# Minibinder design against a group II intron maturase domain

The target was a group II intron maturase-specific domain-containing protein from Actinomycetes, and the sequence used may represent just one domain of it. The site was a largely helical surface with adjoining loops, presenting aromatic, aliphatic and basic side chains.

Target: MSFQPAISKEALNKISREVRSWRLHQRIGSTFAQLAKAINPIVDGWMRYYGAFYRTALHPLLERINSYLMRWIRKKYRRLRTFKKALRAYQSAVRAYPAMFRHWRWTPHTWRTG

Starting minibinder, 91 residues: MSYKDLSLEELVEASVDYAYENYNVKEPLPLRREFLKRKIRRFLEKNAGKDYSPEEVAQAVMGEFLERMLKYGFSKEFFEAEMEEEEEEEQ

Backbone model:
């Protein structure tokens, strides 16, 4: 007998609370590389531990990280304050530096062309 | 794994290789290999005594280029002038 165990609701809630607790959008004194250094080990752990069976369940949580980073861009760089400019800059960053954030491997579809 | 047993030049080469394998070094600005090596070497010299992996070095240095793009926008002329000033022009 084999089961496809589901990621628990409590595990998803714990991940959601962890992402929120980072307050990435408020860390405008940090660079993108510094933010990535802080979260990548944690995110890599989630992707490795849950990724074999629960990649689809993780996707909305990883996309939330993208949303915080978009808010960070808009808050930190006045020339990028509009959604359209920030989105173009973020898409360029994802395309040029795909290894900067670990979660970008699994969340390219929302904010990338192609 | 600890990378402190690598010579400076070995770590520079491994870091450049990591960058070419994992980042698009042609966007937002084409980066010549020798220019990237000099930036990585400078970073490592400024941070002597710290145990960096090639991934950490590449991320830090490529992150500096990303910061310039976010702060100033893509200015191909500015980045190309900086690379030529530091030598190594490719056809």

All structures and binding outcomes here were computed, and none was measured experimentally. Each round made substitutions in the binder and compared the result with the baseline, the best design up to that point.

## Round 1: L66F

Binder Leu66, in helix 3, packed against target Phe32, Ala93, Tyr97 and Met100. With L66F, computed binding went down, and the starting design remained the baseline. The variant had no reliable bound pose, perhaps because a rigid ring was too bulky for this hydrophobic pocket.

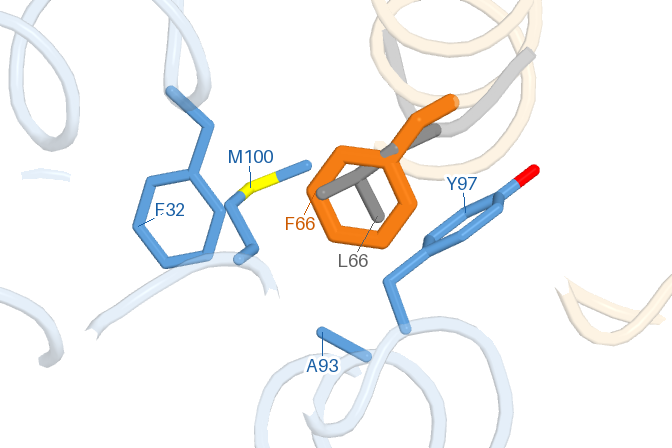
L66F, with the old side chain in gray, the new one in orange, and target Phe32, Ala93, Tyr97 and Met100 in blue. Only one of the repeated predictions is pictured each time, with dashes for its possible hydrogen bonds; some don't hold up in repeat predictions, and the text doesn't count them.

## Round 2: L31I

Binder Leu31 lay in a loop, with no steady target contact. L31I was strongly favored by the calculation and became the baseline. Ile31 made no steady contact either, but binder Glu27 gained a salt bridge to target Arg95, binder Gln59 a hydrogen bond to the target Ala33 backbone, and binder Phe65 packing against target Tyr97. The β-branched side chain may have acted indirectly by reshaping the loop.

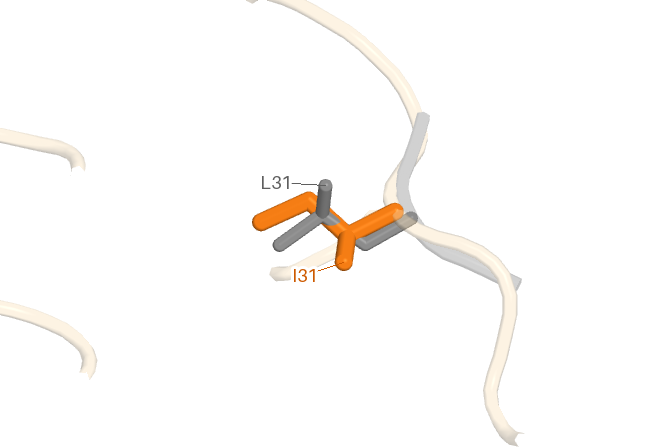
L31I, with no target residue near enough to draw.

## Round 3: E27Q, F65Y, G73K and F74W

Binder loop residue Glu27 paired with target Arg95, and Phe65 in helix 3 lay against target Tyr97. In a later binder loop, Gly73 grazed target Arg79 and Phe74 touched target Ser92. With all four replaced, predicted affinity was much lower, and the set was dropped.

Binder Gln27 gave up the salt bridge and touched target Ala96, while Trp74 had no steady contact. Binder Tyr65 and Lys73 behaved like their predecessors. The lost contacts may have mattered, but no single substitution could be blamed.

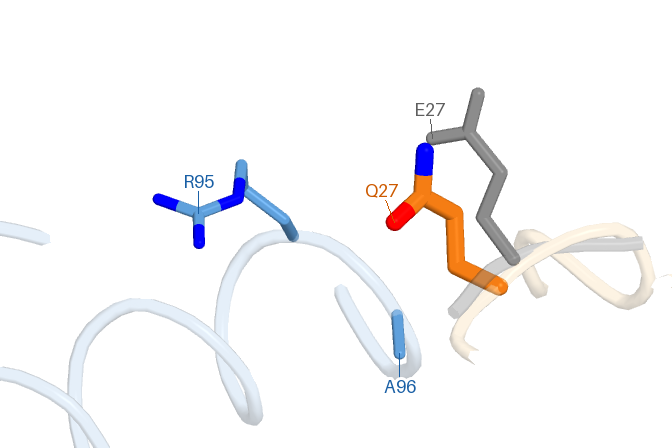
E27Q beside target Arg95 and Ala96.

## Round 4: F65L

Binder Phe65 rested its ring against target Tyr97. F65L was computed to be highly unfavorable and was discarded. No trustworthy pose emerged, suggesting that leucine was a poor stand-in for a broad aromatic face.

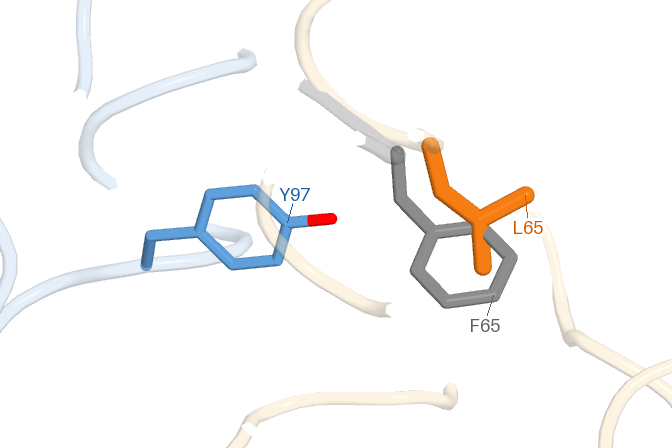
F65L beside target Tyr97.

## Round 5: E67D

Binder Glu67, in helix 3, touched target Thr31, formed a salt bridge with target Lys76 and hydrogen-bonded to target Tyr77. E67D sent computed binding sharply down and was not kept. Asp67 retained the target Thr31 contact and bonded to the target Phe32 backbone, but lost both former polar partners. The charge was unchanged, so the shorter reach was the likely problem.

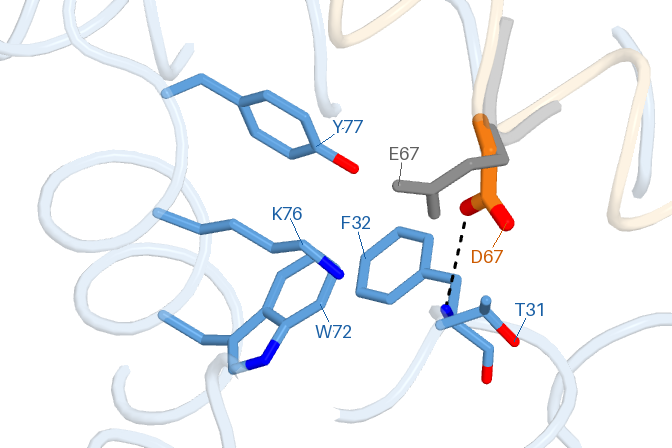
E67D among target Thr31, Phe32, Trp72, Lys76 and Tyr77.

## Round 6: M69Q

Binder Met69, in helix 3, packed against target Ser92 and Ala93, and its backbone bonded to target Arg79. Predicted affinity was higher with M69Q, which joined the baseline. Gln69 kept the backbone bond and added hydrogen bonds to target Ser92 and Tyr97, so an amide apparently suited these hydroxyl-bearing neighbors. Binder Pro28 and Leu29 also gained contacts with target Arg95 and Ala96, respectively, although the salt bridge to target Lys76 disappeared.

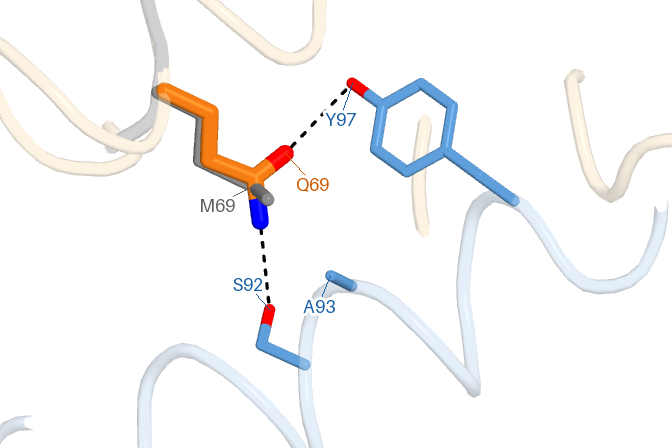
M69Q beside target Ser92, Ala93 and Tyr97.

## Round 7: P28V

Binder Pro28, in a loop, lay against target Arg95 and Ala96. P28V left computed binding about level, and the baseline stood. Val28 touched only target Ala96, suggesting that neither the proline ring nor its second contact was essential.

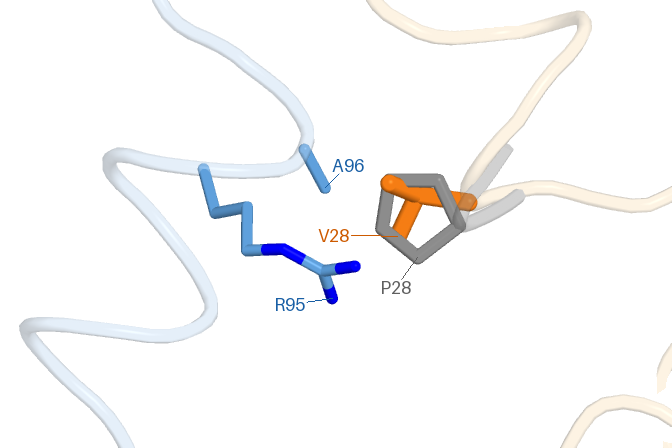
P28V beside target Arg95 and Ala96.

## Round 8: F79M

Binder Phe79, in helix 4, had no consistent target contact. F79M was computed to be roughly neutral and was not adopted. Met79 also stayed off the interface, which probably explained the indifference.

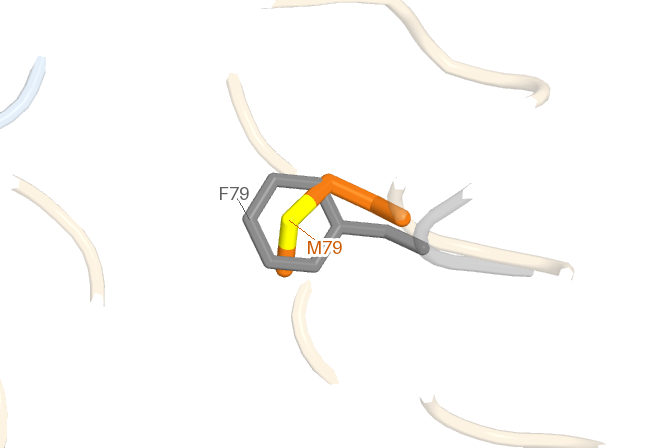
F79M, with no target residue within drawing range.

## Round 9: L70E

Binder Leu70, in helix 3, nestled against target Phe32, Trp72 and Tyr77, with its backbone bonded to target Arg79. The calculation strongly disfavored L70E, so leucine stayed. No dependable pose was found. Losing hydrophobic packing and bringing a carboxylate into an aromatic pocket were both plausible costs.

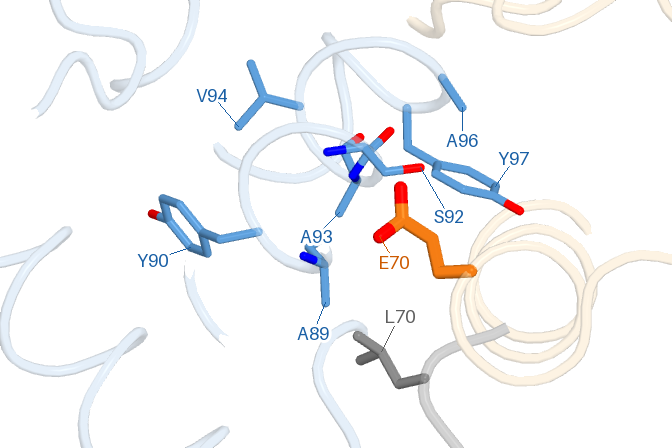
L70E laid onto the earlier design's pose, near target Ala89, Tyr90, Ser92, Ala93 and Tyr97.

## Round 10: Q59F

Binder Gln59, in helix 3, bonded to the target Ala33 backbone and touched target Met100. Predicted affinity was essentially unchanged by Q59F, and glutamine was retained. Phe59 packed against target Ala33, Ala36, Lys37 and Met100, which may have offset the lost hydrogen bond.

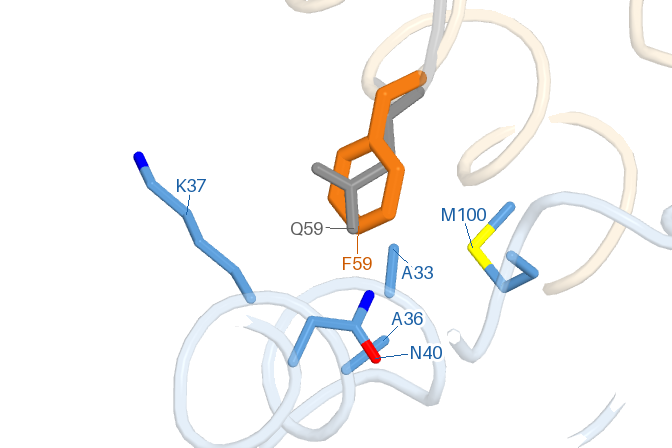
Q59F among target Ala33, Ala36, Lys37, Asn40 and Met100.

## Round 11: E55A

Binder Glu55, in helix 3, formed a salt bridge with target Arg102. Computed binding held about steady with E55A, which was not carried forward. Ala55 had no lasting contact, while the binder Leu66 backbone gained a bond to target Tyr97. The salt bridge seemed dispensable.

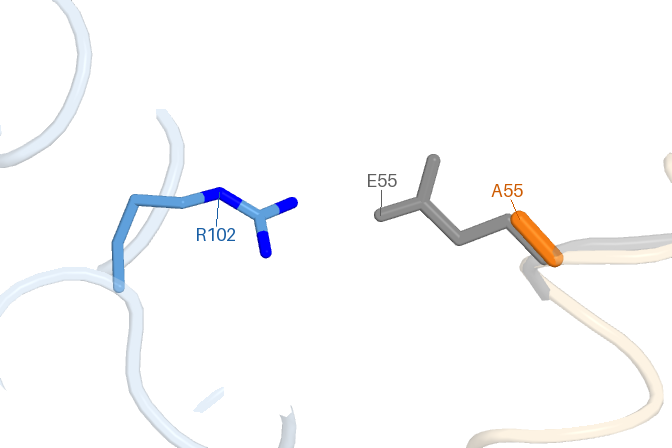
E55A beside target Arg102.

## Round 12: L70G

Binder Leu70 occupied the pocket of target Phe32, Trp72 and Tyr77. Predicted affinity was far lower with L70G, and the baseline stood. The variant could not be placed with confidence. Glycine added no charge, so missing hydrophobic bulk was a likely cause shared with L70E, possibly compounded here by a less stable helix.

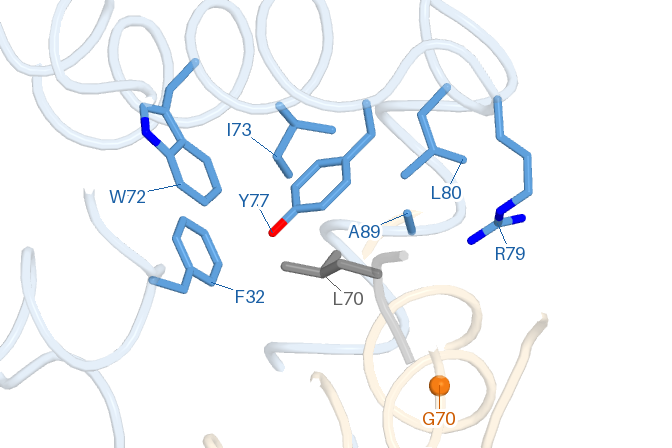
L70G laid onto the earlier design's pose, near target Phe32, Trp72, Ile73, Tyr77 and Leu80.

## Round 13: P28V, P30F, F65Y and E80K

Binder Pro28 touched target Arg95 and Ala96, and binder Phe65 touched target Tyr97. Pro30 in the binder's loop and Glu80 in its helix 4 had no steady contacts. The combination was computed to be favorable, and all four substitutions entered the baseline.

Binder Val28 and Tyr65 kept those partners, while Phe30 and Lys80 stayed off the interface. Binder Glu67 regained its salt bridge to target Lys76, binder Phe74 reached target Ala89, and the binder Leu66 backbone bonded to target Tyr97. Binder Gln69 lost its bond to target Ser92. P28V alone had been neutral and the others were not isolated, so the gain belonged to the set.

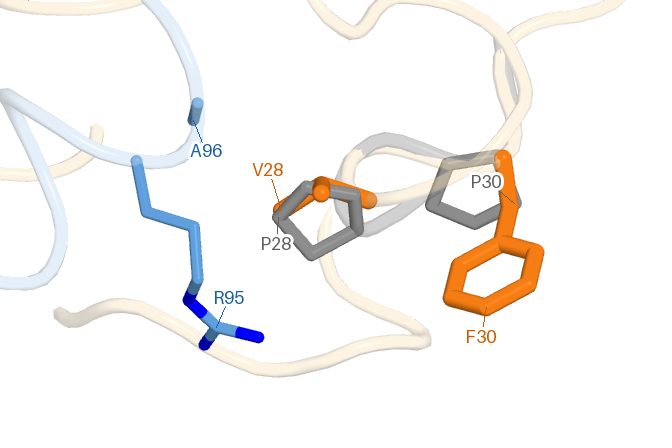
P28V and P30F near target Arg95 and Ala96.

## Round 14: Y18E, L66V, E67M and Y72M

Binder Tyr18, in helix 1, had no steady contact. In binder helix 3, Leu66 sat among target Phe32, Ala93, Tyr97 and Met100, Glu67 engaged target Thr31, Lys76 and Tyr77, and Tyr72 brushed target Arg79. Computed binding went down steeply, and the set was rejected. No reliable pose remained. An underfilled pocket and a lost carboxylate were plausible causes, but could not be separated from the other changes.

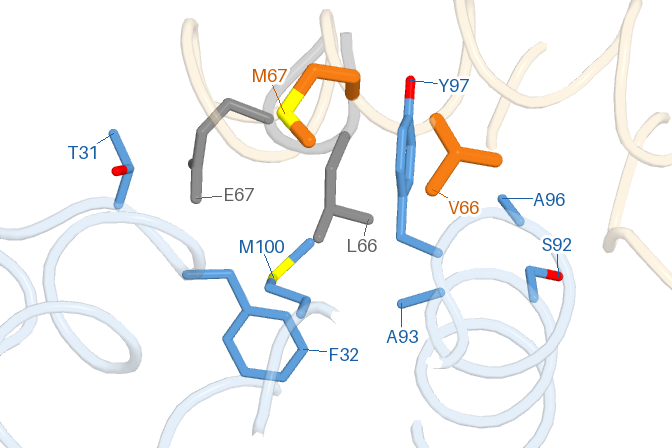
L66V and E67M near target Thr31, Phe32, Ala93, Tyr97 and Met100.

## Round 15: Y23V

Binder Tyr23, in a loop, spanned target Tyr97, Ala99 and Met100. Y23V was heavily disfavored by the calculation and was set aside. Val23 reached only target Tyr97. Binder Leu29 lost its packing on target Ala96 and Tyr97, although binder Glu27 gained a salt bridge to target Arg95. The large ring had probably both covered the target surface and positioned the binder loop.

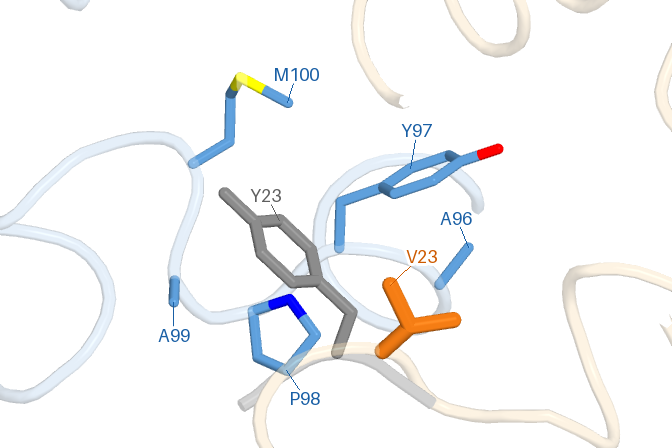
Y23V beside target Ala96, Tyr97, Pro98, Ala99 and Met100.

## Round 16: M62Y

Binder Met62, in helix 3, leaned against target Tyr97. M62Y gave a much lower predicted affinity, so methionine stayed. Tyr62 still touched target Tyr97, but binder Tyr65 and the Leu66 backbone lost their respective packing and hydrogen bond with it. The stiffer, larger side chain may have crowded its neighbors out.

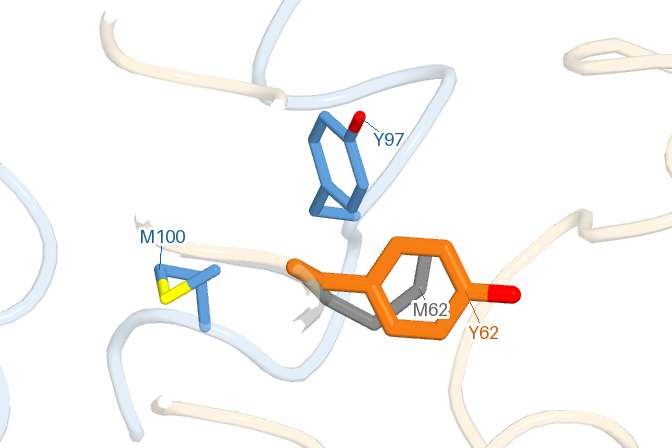
M62Y beside target Tyr97 and Met100.

## Round 17: Y65L

Binder Tyr65 packed against target Tyr97. Y65L was computed to be unfavorable and was not retained. Leu65 still touched target Tyr97 and bonded to it through its backbone, but binder Leu29 lost its contacts with target Ala96 and Tyr97. As in round 4, an aromatic ring appeared to support this region better.

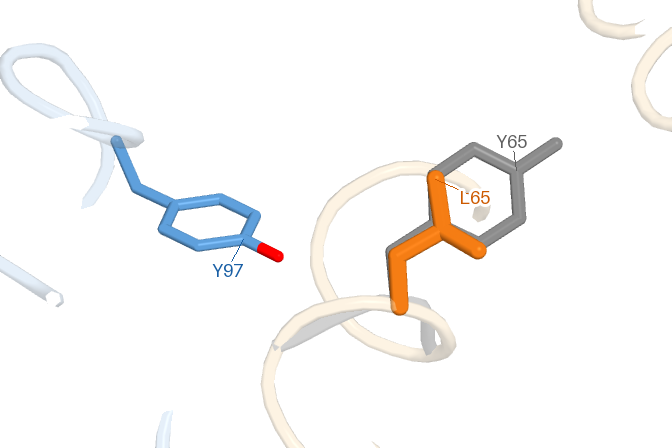
Y65L beside target Tyr97.

## Round 18: V28E, E45K, Q59D and E67D

Binder Val28 touched target Arg95 and Ala96, while Glu45 in binder helix 2 had no steady contact. Binder Gln59 engaged target Ala33 and Met100, and binder Glu67 engaged target Thr31, Lys76 and Tyr77. Computed binding went down, leaving the baseline in place.

Binder Glu28 gained a salt bridge to target Arg95, Lys45 stayed off the interface, and Asp59 only skimmed target Met100. Binder Asp67 again lost target Lys76 and Tyr77. Round 5 made E67D a suspect, though its share here was unknown.

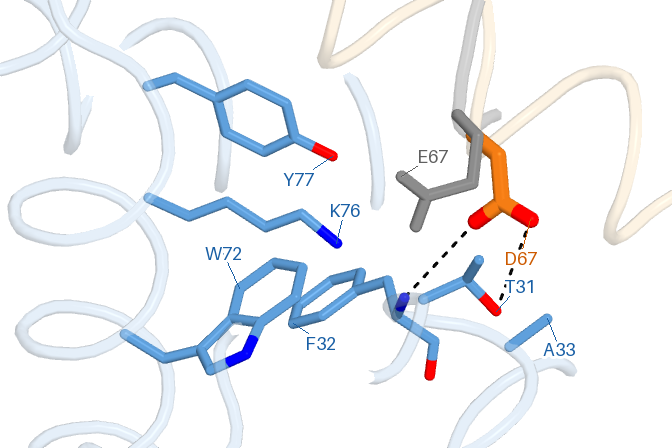
E67D among target Thr31, Phe32, Ala33, Trp72, Lys76 and Tyr77.

## The final design

The best design came from round 13 and carried P28V, P30F, L31I, F65Y, M69Q and E80K. Its interface was modelled with confidence, and its predicted affinity was much higher than at the start.

Final sequence: MSYKDLSLEELVEASVDYAYENYNVKEVLFIRREFLKRKIRRFLEKNAGKDYSPEEVAQAVMGEYLERQLKYGFSKEFFKAEMEEEEEEEQ

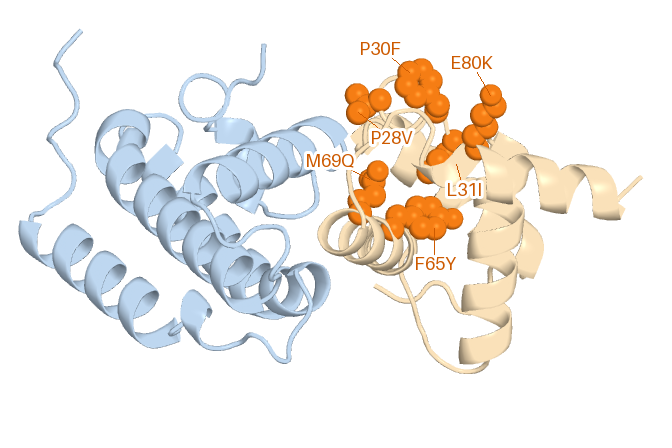
The final complex, with the target in pale blue, the binder in pale orange, and side chains that differ from the start as orange spheres.

## What the target wanted

The predictions favored a binder that surrounded target Tyr97 with well-fitted side chains: a large ring at binder position 23, flexible methionine at 62, an aromatic at 65, leucine at 66 and a hydrogen-bonding glutamine at 69. They also favored leucine at binder position 70 against target Phe32, Trp72 and Tyr77, and glutamate at 67, long enough to reach target Lys76 and Tyr77. Isoleucine at binder position 31 was strongly preferred to leucine despite making no steady contact.

Binder positions 28, 55, 59 and 79 each tolerated a substitution without computed gain. The changes to avoid, by the same calculations, were bulky rings at binder positions 62 and 66, smaller aliphatic residues at 23 and 65, a shortened acid at 67, and glutamate or glycine at 70.